Client: The target is Cys-tRNA(Pro)/Cys-tRNA(Cys) deacylase: MAKTTQATRFLDKAGIAYTIQQYDYDPNAFKVGLQAAAAIGEPADRVLKTLMAEVDGKPVCAVVPSNAEVSMKKLAAAVHGKHAHMLDVPAAERLSGYHVGGISPFGQRKRVPVVFEEKALAEPYVIMNGGQRGLQVKLAPADAVKALGAATASVIA

The starting minibinder is: MVKFDESLKDYPELKAERRRLFDKAVESGDEEIYYEARDALLKVLYENGFSEDFYKDFNKLLKEYKEAIEEALKR

Backbone model:
């Protein structure tokens, strides 16, 4: 058994099938999400990143492909709000219970509404942060959406 | 801001774009432009992780621009 995190405990408790993938995390690498894709040999479309935001002062978690940028307008619209901004690092870490570079949407400290980018549903599997830098989880996108109770929408630029 | 410029030496496109947006936010007093620029920097932190030194410089920069915008709004 490799590592146990808040995220893997959440997935285990939910009965979700997943596999763990690890890589040597380089904190100096350019674009950590693309680092993960290259290191594990997966297309960037399948490697998702987690963005902690707030919409009209209420926290929201967006899950999008690592090679995409979140549209703040579309994210706000997806939760029926008007203005979205990223959470700063201390707030994101406090709400999620993770450190940046290792923020997973699974098993966050506070329950935060999740919006999952609908394009990722077309992939046969997705790779998402497992709650620790250099630790990824591979699972079916439908299972991820179900486990998170996520809304699905177009939220990328 | 020499220290700010050095912290972003590896991100020349981000450095130029963010300086432009922050300066525009200060000139106009427009908080939405400030958040646009701030989010561009936060994406770097989310995507690349952070070093303690980079994070300290980033927070110092945000504070300086926010204060400048607040000062501009008093006009």
């Amino acid at each position: 058994m490799a590592k146990t995190t808040q995220a893997t405990r959440f997935l285990d408790k939910a009965g979700i099938a997943y596999t763990i993938q690890q890589y040597d995390y380089d904190p100096n690498a350019f674009k950590v999400g693309l680092q993960a894709a290259a290191a594990i040999g997966e297309p960037a479309d399948r490697v998702l990143k987690t963005l902690m935001a707030e919409v009209d002062g209420k926290p929201v978690c967006a899950v999008v492909p690592s090679n995409a940028e979140v549209s703040m307008k579309k994210l706000a619209a997806a939760v029926h709000g008007k203005h979205a901004h990223m959470l700063d690092v201390p707030a994101a870490e406090r709400l999620s219970g993770y450190h940046v570079g290792g923020i997973s949407p699974f098993g966050q400290r506070k329950r935060v509404p999740v919006v999952f980018e609908e394009k990722a549903l077309a992939e046969p599997y997705v790779i998402m942060n497992g709650g620790q830098r250099g630790l990824q989880v591979k699972l079916a996108p439908a299972d991820a959406v179900k486990a998170l109770g996520a809304a699905t929408a177009s939220v990328i630029a | 801001m020499v220290k700010f410029d050095e912290s972003l030496k590896d991100y020349p496109e981000l450095k130029a774009e963010r300086r432009r947006l922050f300066d525009k936010a200060v000139e106009s007093g427009d908080e939405e432009i400030y958040y646009e620029a701030r989010d561009a920097l936060l994406k770097v932190l989310y995507e690349n992780g952070f070093s303690e030194d980079f994070y300290k410089d980033f927070n110092k920069l945000l504070k300086e621009y926010k204060e400048a915008i607040e000062e501009a709004l008093k006009r």

Consultant: Every structure and binding outcome we discuss is a computational prediction, not a measurement.

Client: What happens if the binder takes arginine 38 to alanine, aspartate 39 to proline and tyrosine 46 to lysine?

Consultant: Predicted affinity falls, and no reliable complex emerges. In the binder's second helix, Arg38 and Asp39 originally hydrogen-bond to the target's Met86 backbone, while Tyr46 nestles among target Leu51, Met52, Met86, Ala92 and Ile103. Lysine probably suits that greasy patch badly, and proline may distort the helix.

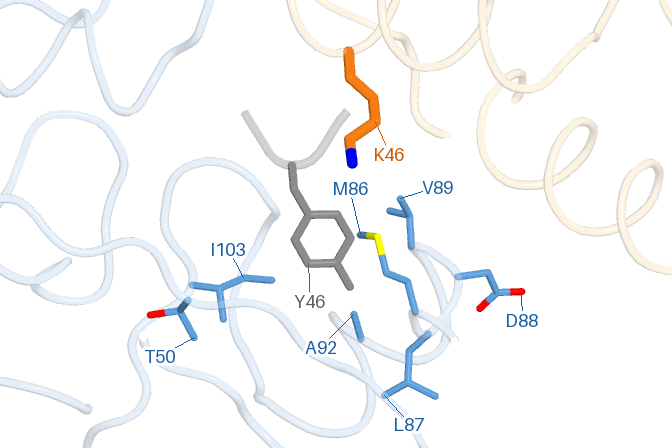
Tyrosine 46 to lysine, overlaid on the starting pose near target Met86, Ala92 and Ile103, with the old side chain gray, the new orange and target residues blue. In every panel, a dashed line is a polar contact in that particular model; the text follows the consensus of the predictions, so the two can differ.

Client: And arginine 38 to methionine, aspartate 39 to tyrosine, leucine 42 to isoleucine and lysine 43 to arginine?

Consultant: This is a poorer predicted binder, with an uncertain pose. All four original residues touch target Met86, and methionine cannot replace arginine's hydrogen bond, but no single edit can be blamed.

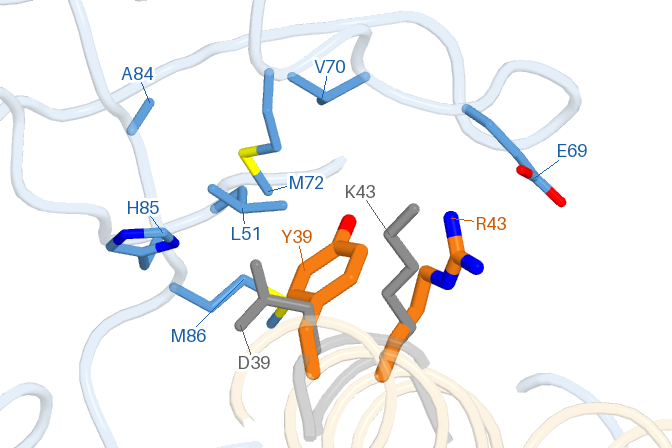
Aspartate 39 to tyrosine and lysine 43 to arginine, overlaid on the starting pose near target Glu69, His85 and Met86.

Client: What about methionine 1 to glutamine with lysine 43 to isoleucine?

Consultant: A predicted gain makes this the current lead. Binder position 43 gives up a salt bridge with target Glu69, keeps Met86 and reaches Leu51. Hydrophobic packing plausibly outweighs the charge pair, though the edit at position 1, away from the interface, may contribute.

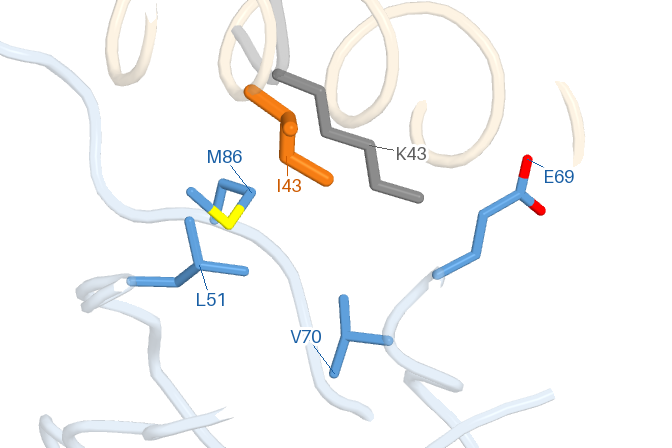
Lysine 43 to isoleucine, beside target Leu51, Glu69 and Met86.

Client: Tyrosine 35 to glutamate with asparagine 59 to threonine?

Consultant: Predicted affinity is essentially unchanged, so the current lead stays. Glu35 keeps the tyrosine's contact with target His85 and adds a hydrogen bond to His83, without evident benefit. Neither residue at binder position 59 makes a lasting contact.

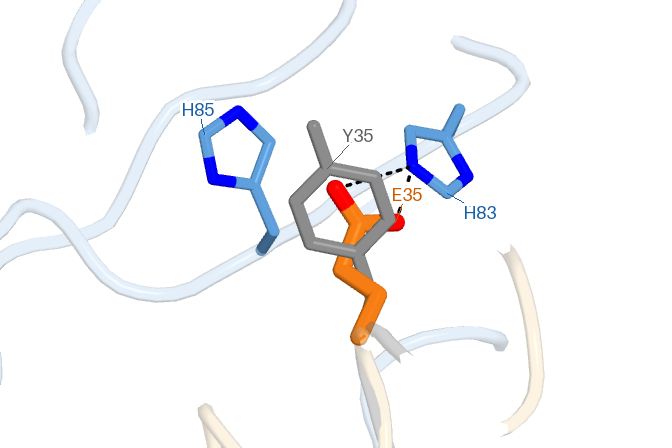
Tyrosine 35 to glutamate, beside target His83 and His85.

Client: Aspartate 39 to valine, glutamate 47 to aspartate and phenylalanine 50 to isoleucine?

Consultant: The predicted loss is large, leaving no dependable pose. The binder's Asp39 lies against target Met72, His85 and Met86, Glu47 pairs with target Lys49, and the loop residue Phe50 covers target Val89 and Val100. Valine cannot make aspartate's side-chain hydrogen bonds, which may matter.

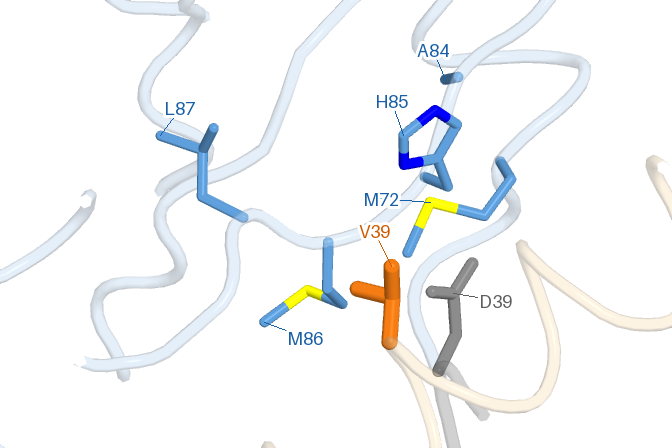
Aspartate 39 to valine, overlaid on the lead's pose near target Met72, His85 and Met86.

Client: How about aspartate 39 to phenylalanine, leucine 42 to isoleucine and leucine 45 to glycine?

Consultant: Predicted affinity falls sharply, and the binder cannot be reliably placed. Position 39 again loses its polar group, and Leu42's fit against target Met86 may change. Binder Leu45 only grazes target Val100, but glycine could loosen the helix.

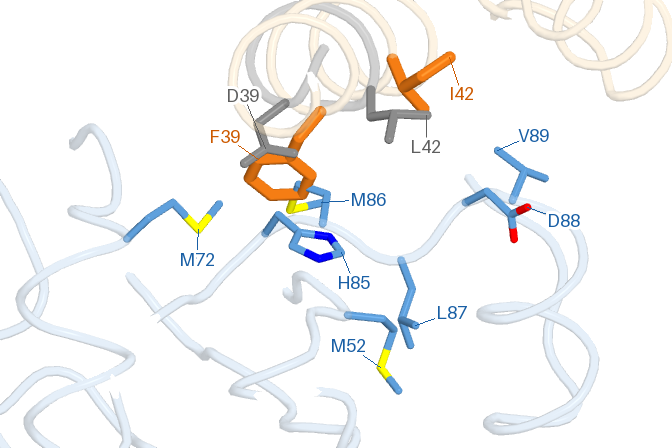
Aspartate 39 to phenylalanine and leucine 42 to isoleucine, overlaid on the lead's pose near target His85, Met86 and Asp88.

Client: Aspartate 39 to lysine, glutamate 47 to lysine, asparagine 48 to leucine and phenylalanine 50 to leucine?

Consultant: That is computed to be strongly unfavorable, with the pose unresolved. Two binder charges reverse, and the new Lys47 might repel target Lys49, the glutamate's partner.

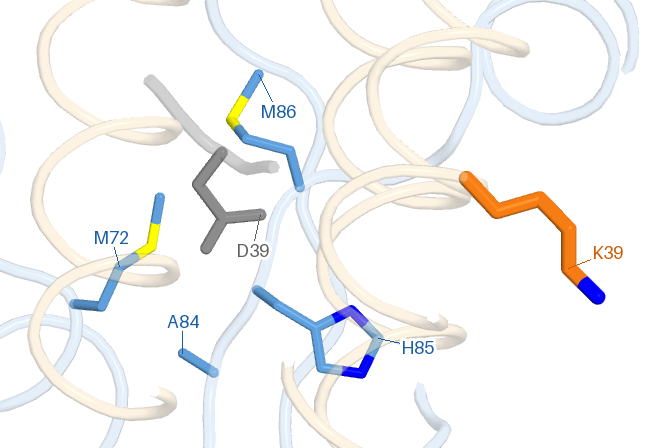
Aspartate 39 to lysine, overlaid on the lead's pose near target Met72, His85 and Met86.

Client: Glutamate 47 to glutamine, asparagine 48 to glutamine and phenylalanine 50 to isoleucine?

Consultant: This variant is predicted to bind about as well as the current lead, which stays. Gln47 rests on target Lys49 without a salt bridge. Gln48 keeps a backbone hydrogen bond to target Tyr25 and adds contact with Val32, while Ile50 only brushes target Val100 and Arg133. The salt bridge and the phenyl ring both look dispensable here.

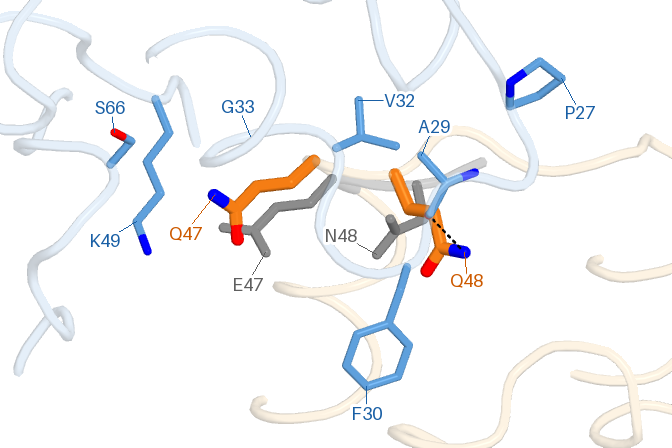
Asparagine 48 to glutamine and glutamate 47 to glutamine, near target Val32 and Lys49.

Client: Glutamate 47 to arginine with tyrosine 55 to glutamate?

Consultant: It is a much poorer predicted binder, lacking a trustworthy pose. A positive charge would again face target Lys49, and the binder's third helix loses the ring lying on target Val89 and Pro90. Either could be responsible.

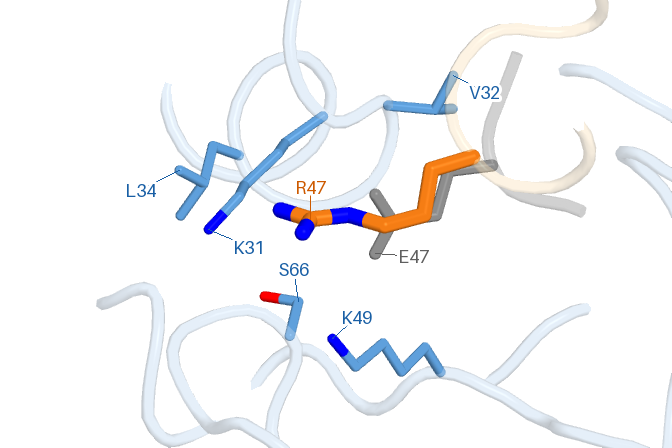
Glutamate 47 to arginine, overlaid on the lead's pose near target Val32 and Lys49.

Client: Arginine 38 to valine with phenylalanine 50 to methionine?

Consultant: The result is a predicted loss, with no clear binding mode. Since binder position 50 has tolerated isoleucine, I suspect the removal of Arg38's hydrogen bond to target Met86.

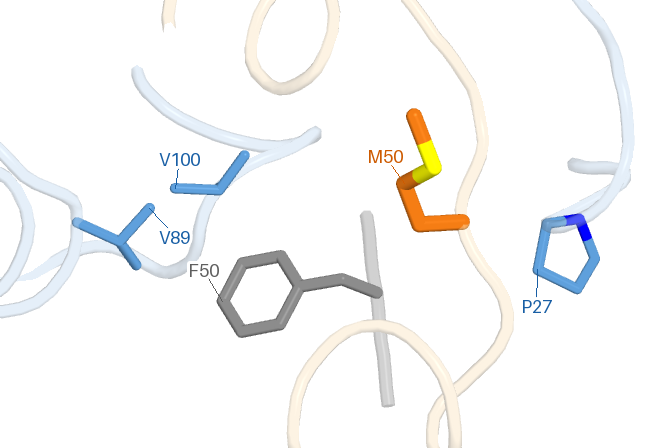
Phenylalanine 50 to methionine, near target Pro27, Val89 and Val100.

Client: Tyrosine 11, tyrosine 46 and phenylalanine 50 each to isoleucine, plus glutamate 47 to tyrosine?

Consultant: Predicted affinity holds about level, and the current lead remains. Ile11 and Ile50 lose their target contacts. Ile46 touches target Met86 and Val89 and keeps a backbone bond to Gly101, but forfeits the tyrosine's hydrogen bonds to Met52 and Leu87. Tyr47 spreads over target Gly33, Lys49 and Ser66, perhaps compensating.

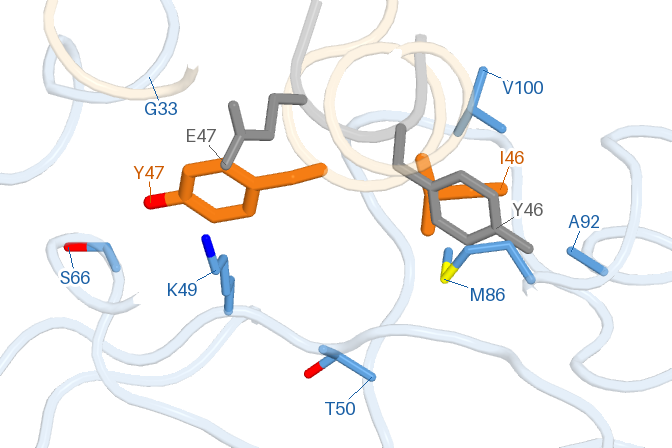
Tyrosine 46 to isoleucine and glutamate 47 to tyrosine, near target Gly33, Lys49, Ser66 and Met86.

Client: Lysine 3 to arginine, asparagine 48 to glycine and glutamate 52 to aspartate?

Consultant: Predicted affinity rises, and this becomes the current lead. Binder positions 3 and 52 make no stable target contact, and Gly48 only skims the target. Binder Glu47 trades its salt bridge for hydrogen bonds to target Tyr25 and the Gly33 backbone. Glycine may let the loop settle differently, though its effect is not isolated.

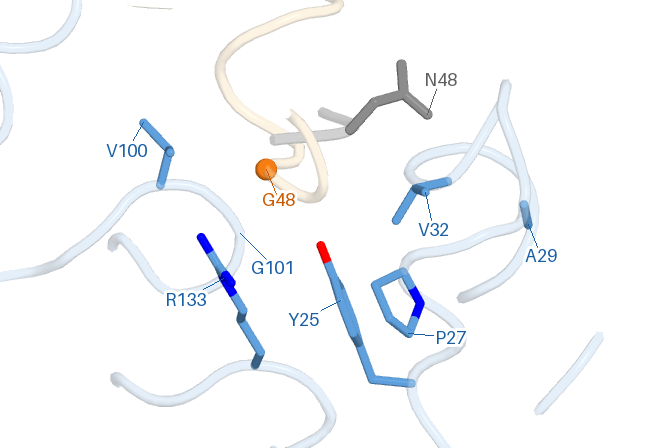
Asparagine 48 to glycine, near target Tyr25, Val100, Gly101 and Arg133.

Client: Leucine 14 to valine, tyrosine 35 to glutamine and glutamate 47 to phenylalanine?

Consultant: Together they are computed to be unfavorable. Phe47 contacts target Val32 and Lys49, but the glutamate's hydrogen bonds disappear. The shorter Val14, in the first helix, nearly loses target Phe30, while Gln35 keeps target His85. Either lost interaction could explain the decline.

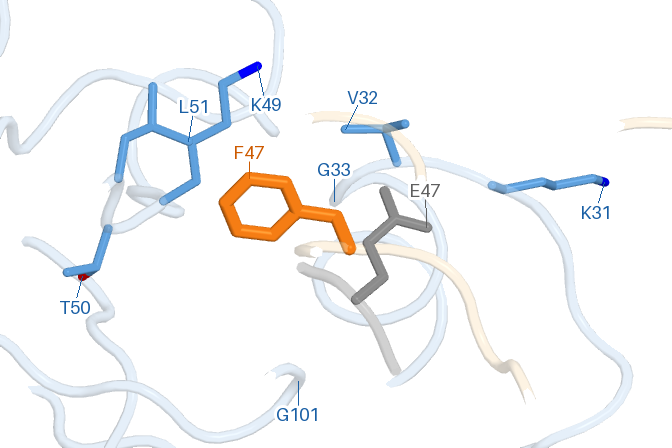
Glutamate 47 to phenylalanine, near target Val32, Gly33 and Lys49.

Client: Arginine 38 to lysine with leucine 45 to tryptophan?

Consultant: Predicted affinity falls steeply. Lys38 retains the charge but not the bond to target Met86, suggesting that arginine's reach and geometry matter. Trp45 sits more fully on target Val89 and Val100, yet binder Tyr46 and Glu47 lose their backbone bonds to the target, so its bulk may displace them.

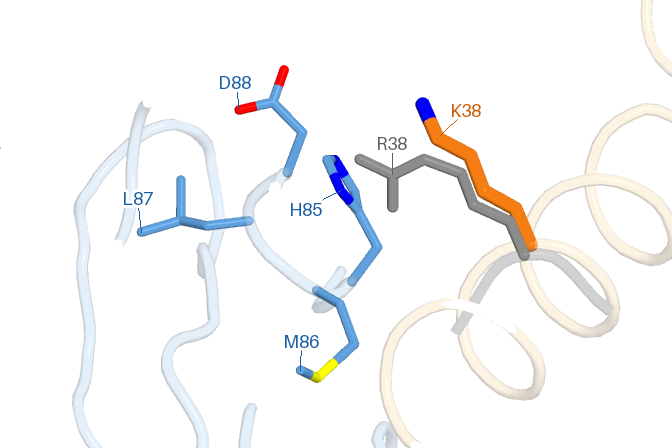
Arginine 38 to lysine, near target His85, Met86 and Asp88.

Client: Leucine 14 to methionine, arginine 38 to tyrosine, aspartate 39 to serine and leucine 42 to methionine?

Consultant: This brings a large predicted loss and no convincing pose. Both binder residues that hydrogen-bond to target Met86 are replaced, along with leucines touching target Phe30, Met86 and Asp88.

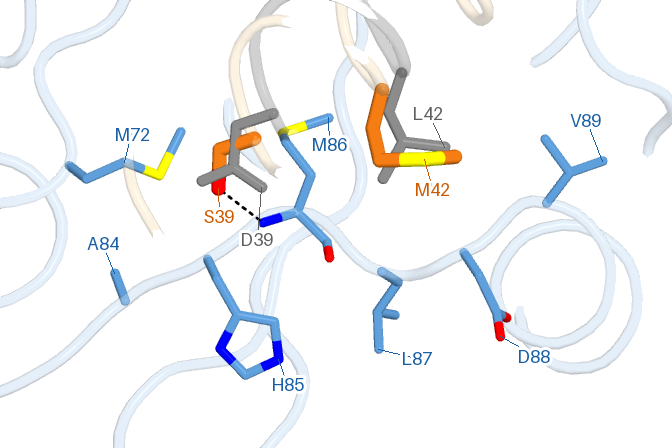
Aspartate 39 to serine and leucine 42 to methionine, overlaid on the lead's pose near target His85, Met86 and Asp88.

Client: Tyrosine 35 to glutamate, alanine 37 to threonine, alanine 68 to lysine and lysine 74 to serine?

Consultant: This is a better predicted binder and takes over as the current lead. Glu35 exchanges packing on target His85 for a hydrogen bond to His83, and the other edits stay clear of the target. Glu35 brought no evident benefit in an earlier variant, so contacts alone do not settle the cause.

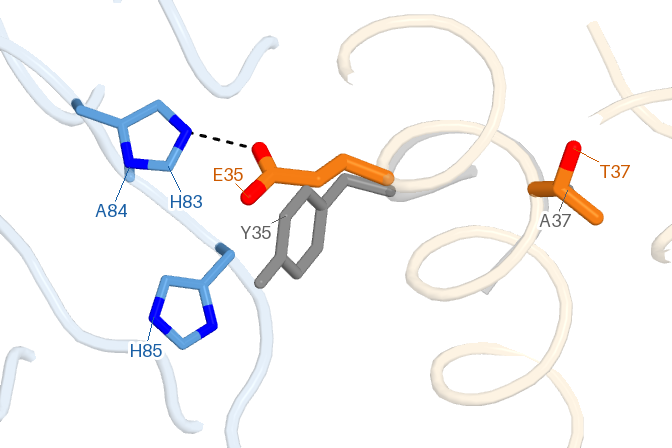
Tyrosine 35 to glutamate and alanine 37 to threonine, near target His83 and His85.

Client: Glutamate 13 to asparagine with asparagine 59 to threonine?

Consultant: The pair is computed to be favorable and is carried forward. Binder position 13 has no persistent contact, and Thr59 meets target Pro90 as the asparagine does. Binder Asp52 gains a salt bridge with target Arg133, so the benefit may be indirect.

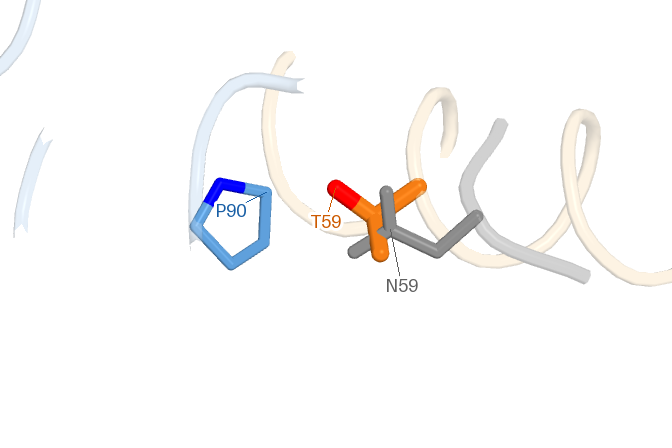
Asparagine 59 to threonine, beside target Pro90.

Client: Glutamate 35 to tyrosine with phenylalanine 54 to glutamate?

Consultant: A large predicted loss follows. Tyr35 keeps target His85 but loses the bond to His83. Earlier leads tolerate that tyrosine, so Glu54 is also suspect: it has no target contact but might disturb the binder's own packing. Binder Ile43 and Thr59 also slip off target Leu51 and Pro90.

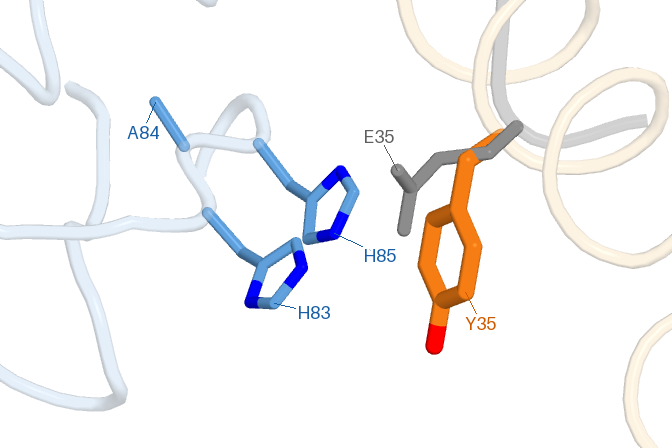
Glutamate 35 to tyrosine, near target His83 and His85.

Client: Which design is best overall?

Consultant: The lead that adds Asn13 and Thr59 is a far better predicted binder than the start, with a confidently modelled interface. Its sequence is: QVRFDESLKDYPNLKAERRRLFDKAVESGDEEIYEETRDALLIVLYEGGFSDDFYKDFTKLLKEYKEKIEEALSR

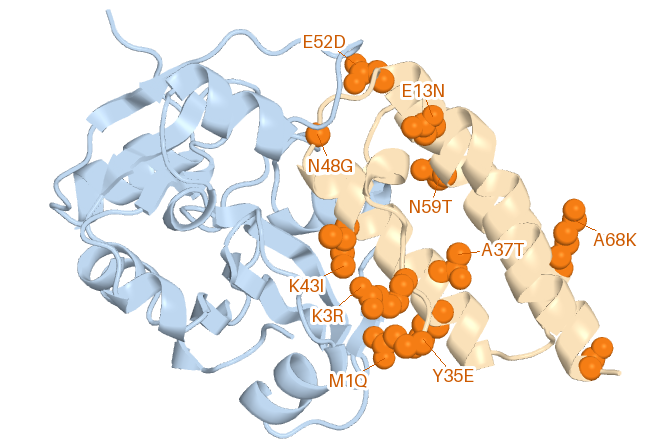
The final complex, with the target pale blue, the binder pale orange and side chains that differ from the start as orange spheres.

Client: What does this target want from a binder?

Consultant: The predictions favor a helix lying along target Met86, with binder Arg38 and Asp39 hydrogen-bonding to that residue's backbone. Every variant replacing either fares worse, though always alongside other edits. Next to them, the predictions favor hydrophobic Leu42 and Ile43, with Tyr46 covering the patch around target Leu51, Met52 and Ile103, although isoleucine at 46 is tolerated in one combination.

Around that core, the best design has Gly48 in the loop and acidic side chains at 35, 47 and 52, facing target His83, Lys49 and Arg133 respectively. Binder Tyr55 and Thr59 rest on target Val100 and Pro90. The predictions argue against positive charge at binder positions 46 and 47, and more tentatively against tryptophan at 45 or glutamate at 54 and 55.